# Fitting a minibinder to a charged, helical face of a TetR/AcrR regulator

A surface crowded with charged side chains is already comfortable in water. To cover it, a binder must replace that water with suitable polar partners while also reaching the nonpolar patches in between. This site, on a TetR/AcrR family transcriptional regulator from Nocardiaceae, poses just that problem: its helices mix arginines and carboxylates with alanine, leucine and methionine.

Target sequence: MTDGREISTRREERKRMTRERLLDASRALFAENGFDQTTIDDIVTAARVSRGTFFNYFENKDAVLAALHRTHMDKLPGIIDDLLARDLTTAERIHSLFDDVVEAAVTLERYFRATTRELDRDLATPAQSAARTERFIVAFGRILEAGIPRGEVRRDYSLRFLSQMVTAVYVTTIRYWRQDTVRDMNVEFERAARFIAEAVAPPETGNPSGPMGGRFGPDGRSGS

Starting minibinder, 91 residues: DLIRKFLKEFPKEMFKALDDFWDEVDDQDDDDDDEDISELYDQLLGDLWDKFQDKLKDLKKGGLISSDDYEKLKRKLERFFLFFFDDDDDD

A model of the two together, with the target as the first chain:
């Protein structure tokens, strides 16, 4: 009994460490060269394993990327736990998550471009897109829900709807960055975060400071 | 400038340390079992964490970055390690 359990535990640990070795090699190569420029042969050479070993863990290069993306998504609850434990407003928590994207893109641009490729694939497969998008909706939902008793979140829309809208802005802003249509990431992501944080906040009571009730003043409002 | 240099360099240093670790595992494969390797891997991640935190503390102590910049970089480093690796308990 004990010997059989020990052998199974060693085999499980060996599989885990071999898998991590392949992921470490892939992380480094995706960071240095990007996803499209990295081959399976590059990965197995860097990881010092055979092609046969690679295929024991991953069907193809896209499966590696999906595993890395799932690892990042699995960390999302812990990131939310940290934000909820800190004395932050709902708006500050939203800004923190948008700021994290900017920092990841600055620090590891090619790697972050690789792993966010899954967001584009998700949109091409509606059922899978819904499942992956749900993780973000749940995460932002936890942030908004915590803000409700503090009077920081509007109550004229459902929590679910607001969470979906925050998620949509977050994902769409990343997608624009991936399309190279964003000239200044810091400005664009800060603007997106500010927009959606204000949109989920309670509406003003109808006593605005000026005639048109401008929260952003003339510079923040175009005439349309 | 020092902030940008730090952000560009620490991931490269981390990836090199991981590559060196796996080289070392290969050189000693016959003598180690897989649970020892897993413990050594976790120790490496802890040592990298301490190394990068110490670099940030030295920059702050030397007056090369502000206290505000130090706190921002510390938070970014914390998120980077949480994002990429399983964390040991922070209890």
């Amino acid at each position: 009994m004990t010997d059989g359990r020990e052998i199974s535990t060693r085999r499980e640990e060996r599989k885990r460490m071999t898998r991590e070795r392949l992921l470490d090699a892939s992380r480094a190569l995706f960071a240095e060269n990007g996803f499209d420029q990295t081959t399976i042969d590059d990965i197995v050479t860097a990881a010092r394993v055979s092609r046969g070993t690679f295929f024991n863990y991953f069907e193809n290069k896209d499966a590696v990327l999906a595993a890395l993306h799932r690892t990042h998504m699995d960390k999302l609850p812990g990131i939310i736990d940290d934000l909820l434990a800190r004395d932050l407003t709902t708006a500050e928590r939203i800004h923190s998550l948008f700021d994290d994207v900017v920092e990841a893109a600055v620090t590891l641009e090619r790697y972050f471009r690789a792993t966010t490729r899954e967001l584009d694939r998700d949109l091409a497969t509606p059922a899978q897109s819904a499942a992956r998008t749900e993780r973000f909706i749940v995460a932002f939902g936890r942030i908004l829900e915590a803000g409700i008793p503090r009077g920081e979140v509007r109550r004229d829309y459902s929590l679910r709807f607001l969470s979906q809208m925050v998620t949509a802005v977050y994902v769409t802003t990343i997608r624009y960055w991936r399309q190279d249509t964003v000239r200044d990431m810091n400005v664009e992501f800060e603007r997106a975060a500010r927009f959606i944080a204000e949109a989920v906040a309670p509406p003003e009571t109808g006593n605005p400071s000026g005639p048109m009730g401008g929260r952003f003043g003339p510079d923040g409002r175009s005439g349309s | 400038d020092l902030i940008r240099k730090f952000l560009k360099e620490f991931p490269k240093e981390m990836f090199k340390a991981l590559d060196d670790f796996w080289d070392e595992v290969d050189d000693q494969d016959d003598d180690d079992d897989d649970e020892d390797i897993s413990e050594l891997y976790d120790q490496l991640l802890g040592d990298l964490w301490d190394k990068f935190q110490d670099k940030l503390k030295d920059l702050k102590k030397g007056g090369l970055i502000s206290s505000d910049d130090y706190e921002k970089l510390k938070r970014k480093l914390e998120r980077f390690f949480l994002f990429f690796f399983d964390d040991d308990d922070d209890d």

All structures and outcomes here are computed by a structural model, so they are plausible predictions, unverified by measurement. Each trial adds mutations to the working design, meaning the best design so far, and is compared with it.

## The contacts of the binder's three helices

Trial 1 makes S38W+F83S. On binder helix 2, S38 hydrogen-bonds to target E13 and rests against M17; on helix 3, F83 lies against target H72. As a result of the pair, much predicted affinity is lost, and the working design stays. The variant has no reliable placement, so its contacts cannot be read. Tryptophan may crowd a serine-sized space, or serine may leave a nonpolar surface uncovered.

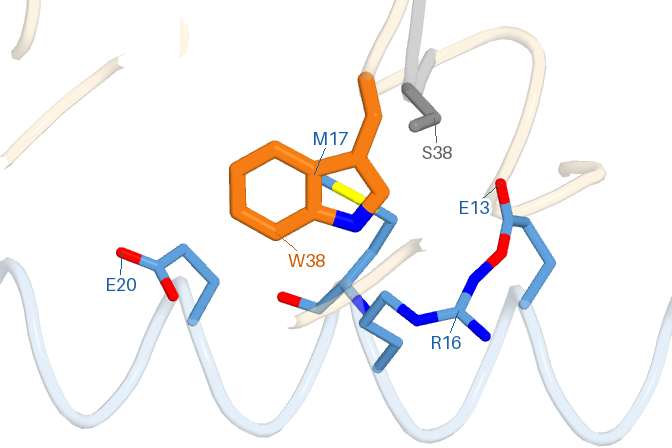
S38W is overlaid on the earlier design's pose near target E13, R16 and M17, with the old side chain gray, the new one orange and target residues blue. Throughout, dashed lines are the polar contacts of just the one model drawn; the text follows the consensus of the predictions, so the two can differ.

Trial 2 makes D23E+F83M. Binder D23 forms a salt bridge with target R48, and binder F83 meets target H72. With these mutations, the binder is predicted to grip the target better, and it becomes the working design. E23 keeps the bridge and also lies along target R48, perhaps thanks to its extra methylene. M83 only grazes target T71, which does little to explain the gain.

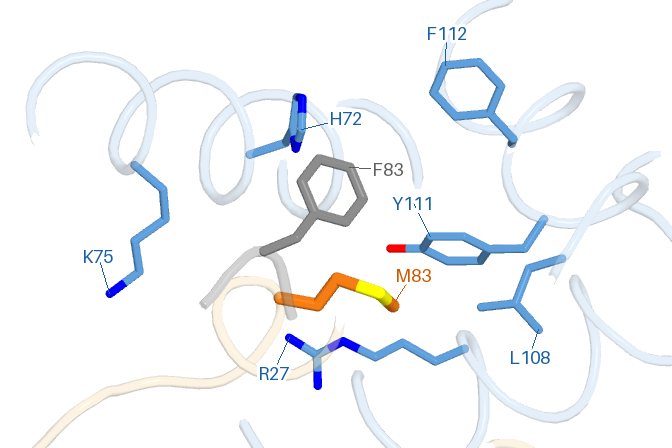
F83M is shown near target H72, K75, Y111 and F112.

Trial 3 makes F15Q+D26E+M83L. Binder F15 sits among target R27, A28, A31 and L108, D26 pairs with target R21, and M83 grazes target T71. Carrying all three, the binder is expected to be far weaker than the working design, and no dependable pose emerges. A polar amide plausibly suits that largely nonpolar patch poorly, though either companion mutation could contribute.

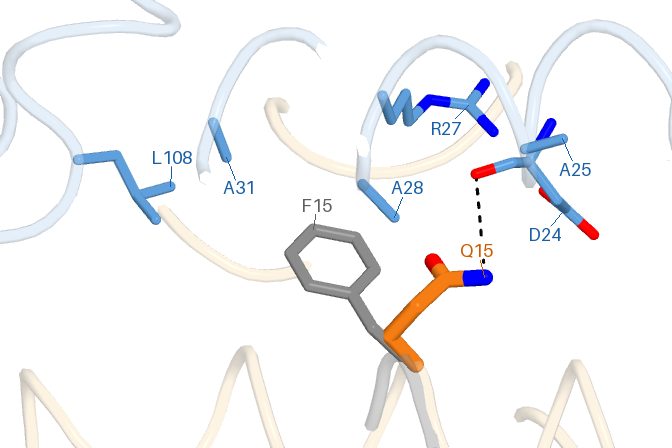
F15Q is shown among target R27, A28, A31 and L108.

## Around target I79 and M17

Trial 4 makes I3E+K8R+R79F. Binder I3 and K8 have no lasting target contact, while R79 lies against target I79 and forms a salt bridge with D100. As a result of these mutations, predicted affinity is gained, and all three are carried forward. F79 covers target I79, D100, V101 and A104, binder R75 takes over the bridge to D100, and binder M83 settles against target H72. Burying a ring while keeping the acid paired may help, but the distant mutations are not tested separately.

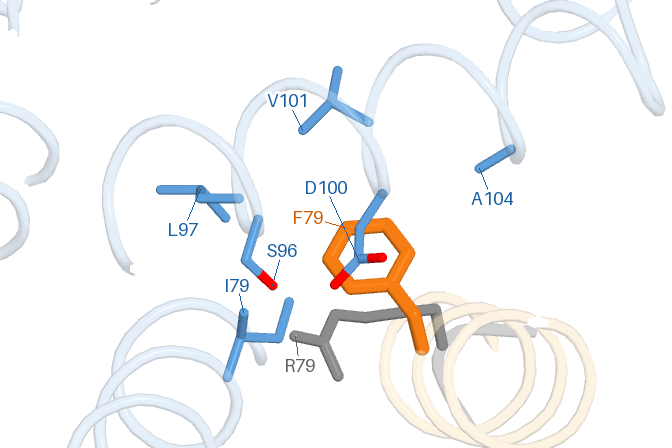
R79F is shown beside target I79, D100, V101 and A104.

Trial 5 makes S38D+L82I+F85L. Binder S38 touches target M17, L82 touches target I79, and the backbone of F85 hydrogen-bonds to target K75. With this set, the modelled grip is far worse, and the set is dropped. No credible complex is available to explain why; one possibility is repulsion between the new aspartate and target E13.

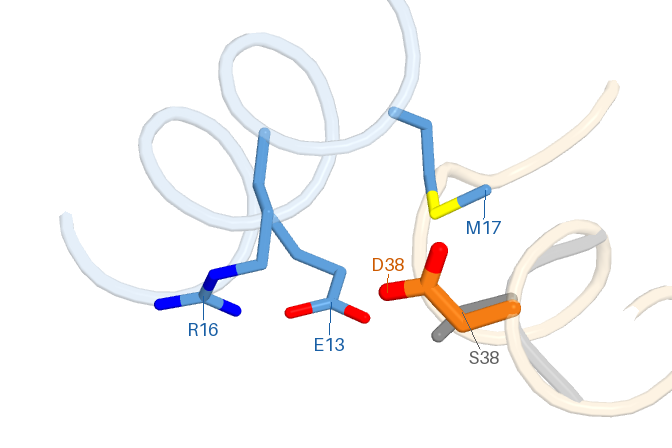
S38D is overlaid on the earlier design's pose near target E13, R16 and M17.

Trial 6 makes L82I+D86N. Binder L82 rests on target I79, and loop residue D86 pairs with target K75. Carrying both, the binder is predicted to be about as strong as the working design, which stays. I82 only brushes the target, and N86 has a backbone hydrogen bond to K75 in place of the salt bridge. Since L82I is tolerated here, suspicion in trial 5 shifts toward S38D or F85L.

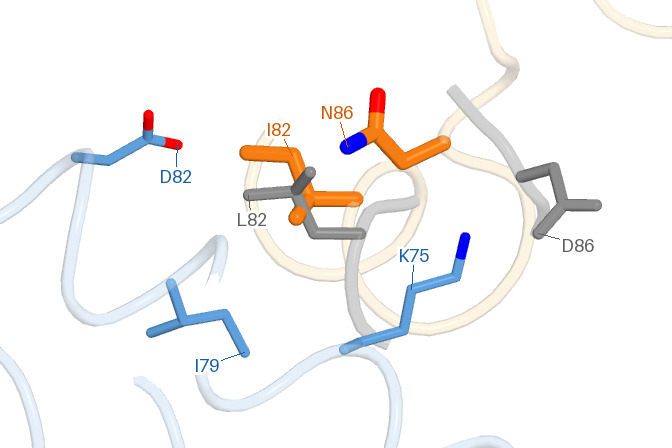
L82I+D86N is shown with target K75, I79 and D82.

Trial 7 makes D26A+L82V. Binder D26 bridges to target R21 and touches R48, while binder L82 still rests on target I79. As a result of the pair, computed affinity rises, and this becomes the working design. A26 keeps the R48 contact without the R21 bridge, and V82 leans on target K75. Binder F80 gains target E103 and A104, while binder L18 eases off target D24 and F79 off A104. Smaller side chains may let the helices settle differently, although neither mutation can be credited alone.

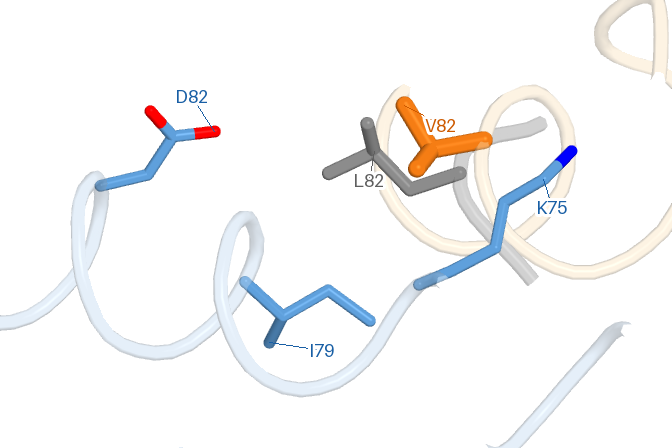
L82V is shown with target K75, I79 and D82.

Trial 8 makes R4W+S38E+F79Y. Binder R4 has no regular partner, S38 now hydrogen-bonds to target R16 beside M17, and F79 covers target I79, D100 and V101. With these mutations, the binder is predicted to grip far worse, and none is kept. It cannot be placed with confidence. A longer, charged residue at 38 or a hydroxyl at 79 might each disturb a close fit.

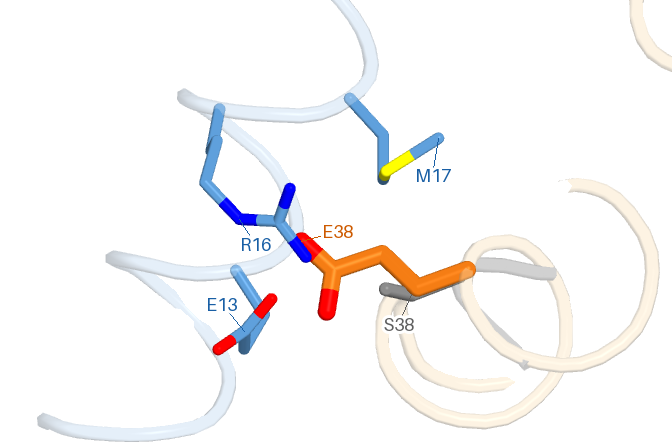
S38E is overlaid on the earlier design's pose near target E13, R16 and M17.

## The aromatic contacts and their charged neighbours

Trial 9 makes Y41R+S67E. Binder Y41 lies on target M17 and hydrogen-bonds to E20 and D24; binder S67 makes no persistent contact. Carrying the pair, the binder is predicted to be weaker than the working design and is set aside. R41 forms salt bridges with both acids, but loses M17 and approaches the positive target R27. Lost packing and repulsion may outweigh the new ion pairs, with the share of S67E unknown.

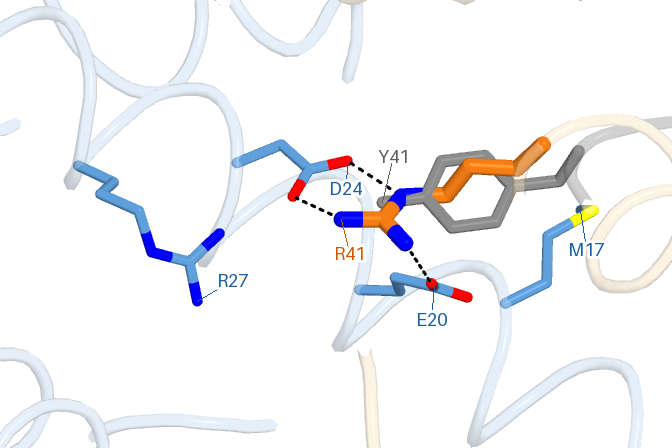
Y41R is shown with target M17, E20, D24 and R27.

Trial 10 makes R4T+F84L. Binder R4 is outside the stable interface, whereas F84 nestles among target H72, A104, L108 and Y111. As a result of these mutations, predicted affinity falls, and both are discarded. L84 keeps a backbone hydrogen bond to target R27 but, of those neighbours, touches only Y111. Leucine probably cannot span the space the ring fills, though R4T is not ruled out.

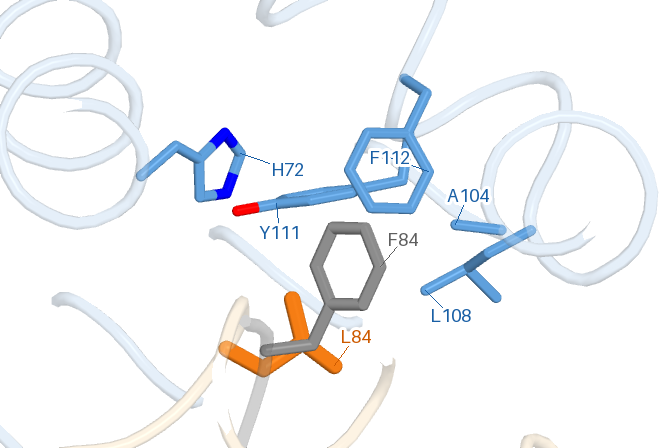
F84L is shown among target H72, A104, L108 and Y111.

Trial 11 makes L7R+D19T+D34Q. Binder L7 touches target E103, while D19 and D34 form salt bridges with target R48 and R14, respectively. With all three, the computed grip is far worse, so the working design stands. R7 gains a bridge to E103, but both original bridges vanish. The loss may reflect the removal of acids that face an arginine-rich stretch of the target.

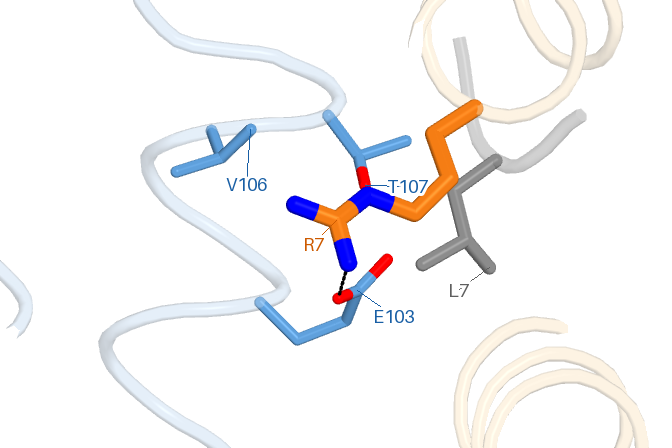
L7R is shown beside target E103, V106 and T107.

Trial 12 makes F15A+Y41A+F79V. These binder rings cover the patches around target A28, M17 and I79, respectively. Carrying the smaller residues, the binder is expected to be much weaker than the working design, and it finds no trustworthy pose. Stripping packing surface from all three helices is the likely cause, but the individual costs cannot be separated.

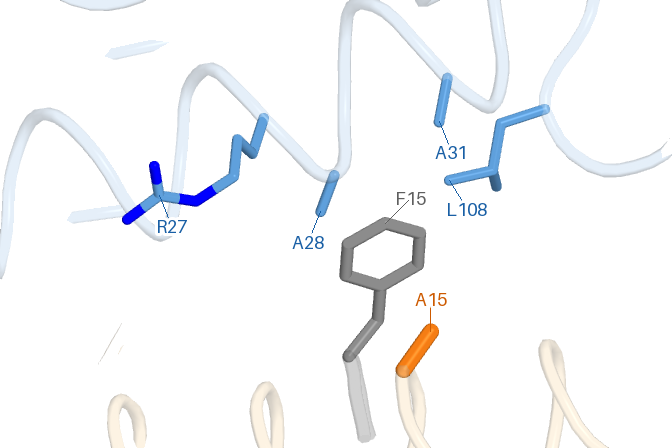
F15A is overlaid on the earlier design's pose among target R27, A28, A31 and L108.

Trial 13 makes W22G+D88Y. Binder W22 lies across target M17 and R21 and hydrogen-bonds to D24; binder D88, in a loop, has no settled partner. As a result of the pair, predicted affinity drops sharply, and neither is retained. G22 offers only a backbone hydrogen bond to target R48, and Y88 finds no lasting contact. Glycine removes both the indole's surface and its donor, and may also loosen helix 1, although it is not tested alone.

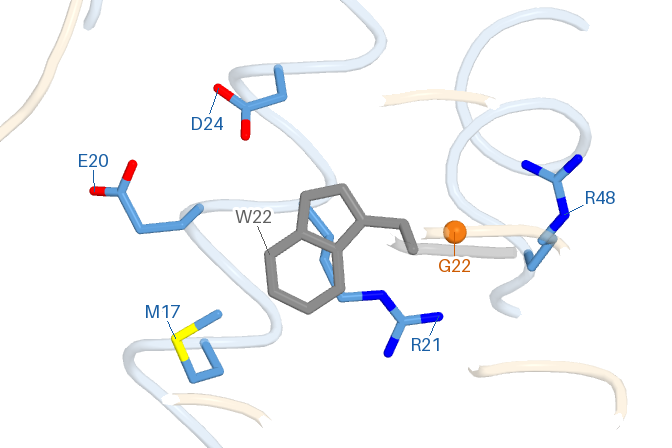
W22G is shown with target M17, R21, D24 and R48.

## The acidic patches around target E103 and E20

Trial 14 makes L7R+K76F. Binder L7 and K76 both touch target E103, and K76 also bridges to target D99. With these mutations, the binder is modelled to grip worse, and both are dropped. R7 pairs with E103, while F76 lies on target E103 and T107 without the D99 bridge. A ring may suit this acidic spot less well than lysine, but L7R, also present in trial 11, could be responsible.

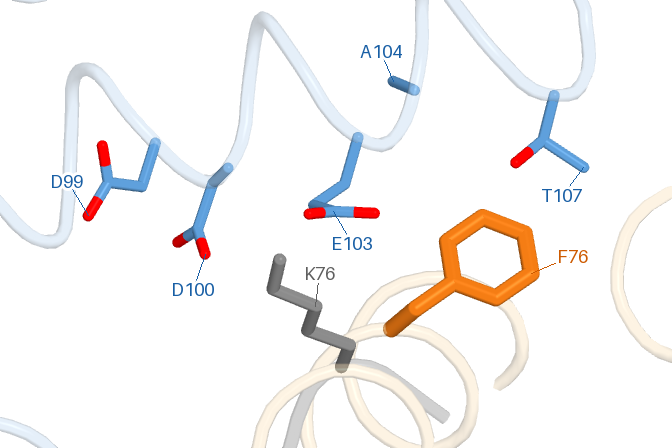
K76F is shown near target D99, E103 and T107.

Trial 15 makes L18M+S38E. Binder L18 skims target D24, and S38 hydrogen-bonds to target R16 while touching M17. Carrying both, the binder is predicted to be weaker than the working design, which is retained. M18 likewise only skims D24. E38 forms a salt bridge with R16 but sits near the negative target E13, so repulsion may cancel the benefit. That fits the earlier trials with acids here, though none isolates position 38.

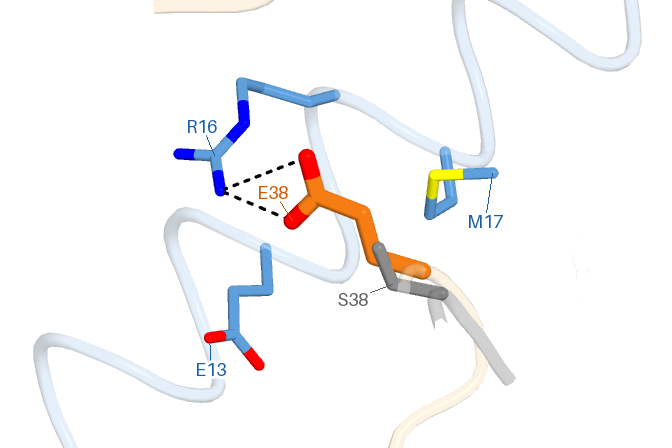
S38E is shown with target E13, R16 and M17.

Trial 16 makes Y41H+V82L. Binder Y41 hydrogen-bonds to target E20 and D24, and V82 touches target K75. As a result of the pair, computed affinity is lost, and the variant is set aside. H41 keeps the bond to D24 but not to E20. L82 returns to target I79, and binder F80 loses target E103, A104 and T107. Either histidine's shorter reach or a reversal of the repacking in trial 7 could account for this.

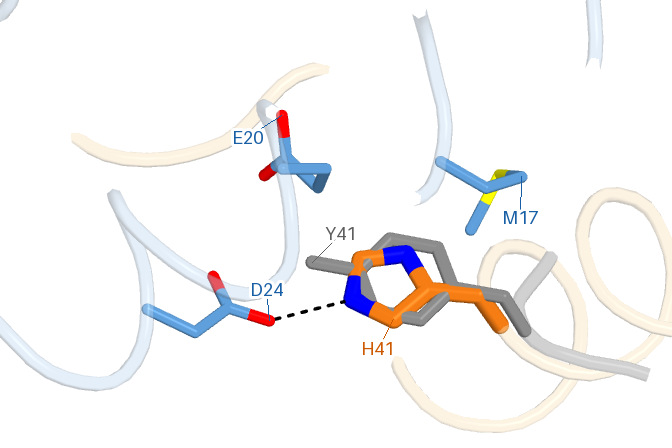
Y41H is shown with target M17, E20 and D24.

Trial 17 makes D31Q+F79Y. Binder loop residue D31 only brushes target R14, while F79 covers target I79, D100 and V101. With these mutations, the predicted grip is worse, and the working design is unchanged. Q31 has no consistent contact, Y79 exchanges target V101 for A104, and binder L7 and F80 lose contact with target E103. The hydroxyl may shift the ring and disturb its neighbours, consistent with trial 8, though D31Q may contribute.

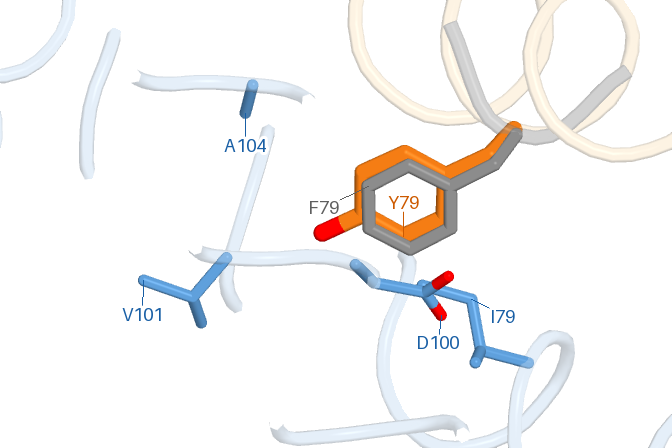
F79Y is shown with target I79, D100, V101 and A104.

## The interface as a whole

The best design comes from trial 7 and carries I3E+K8R+D23E+D26A+R79F+L82V+F83M. It is predicted to bind far better than the starting design, with a confidently modelled interface.

Final sequence: DLERKFLREFPKEMFKALDDFWEEVADQDDDDDDEDISELYDQLLGDLWDKFQDKLKDLKKGGLISSDDYEKLKRKLEFFFVMFFDDDDDD

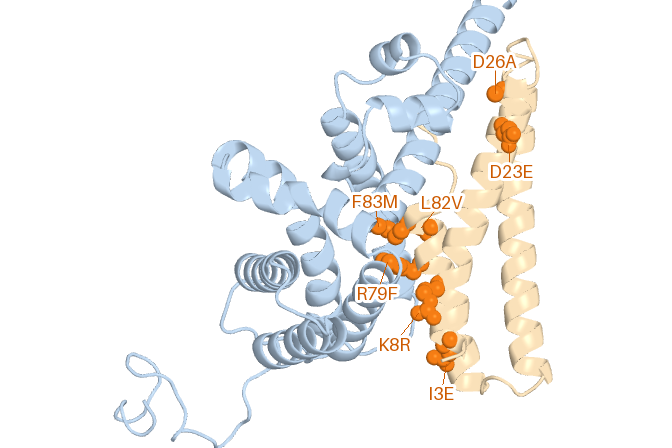
The final complex is shown with the target pale blue, the binder pale orange and side chains that differ from the start as orange spheres.

Because every trial combines mutations, the preferences at single positions are inferences. The predictions favor aromatic anchors on all three binder helices. Phenylalanine suits position 15 against target A28, A31 and L108, position 79 against target I79 and V101, and position 84 against target H72 and Y111. Where target M17 adjoins E20 and D24, binder W22 and Y41 supply rings that can both pack and hydrogen-bond.

Around these anchors, the predictions favor binder acids at 19, 23 and 34, facing target R48 and R14, and lysine at 76, facing target D99. They also favor compact side chains at binder A26, S38 and V82, with flexible methionine at 83. They argue against shrinking the anchors, adding a hydroxyl at 79, placing bulk or negative charge at 38, and trading packing residues at 7 or 41 for arginine. On this highly charged surface, a new salt bridge is not enough to improve predicted binding when it sacrifices packing or brings like charges together.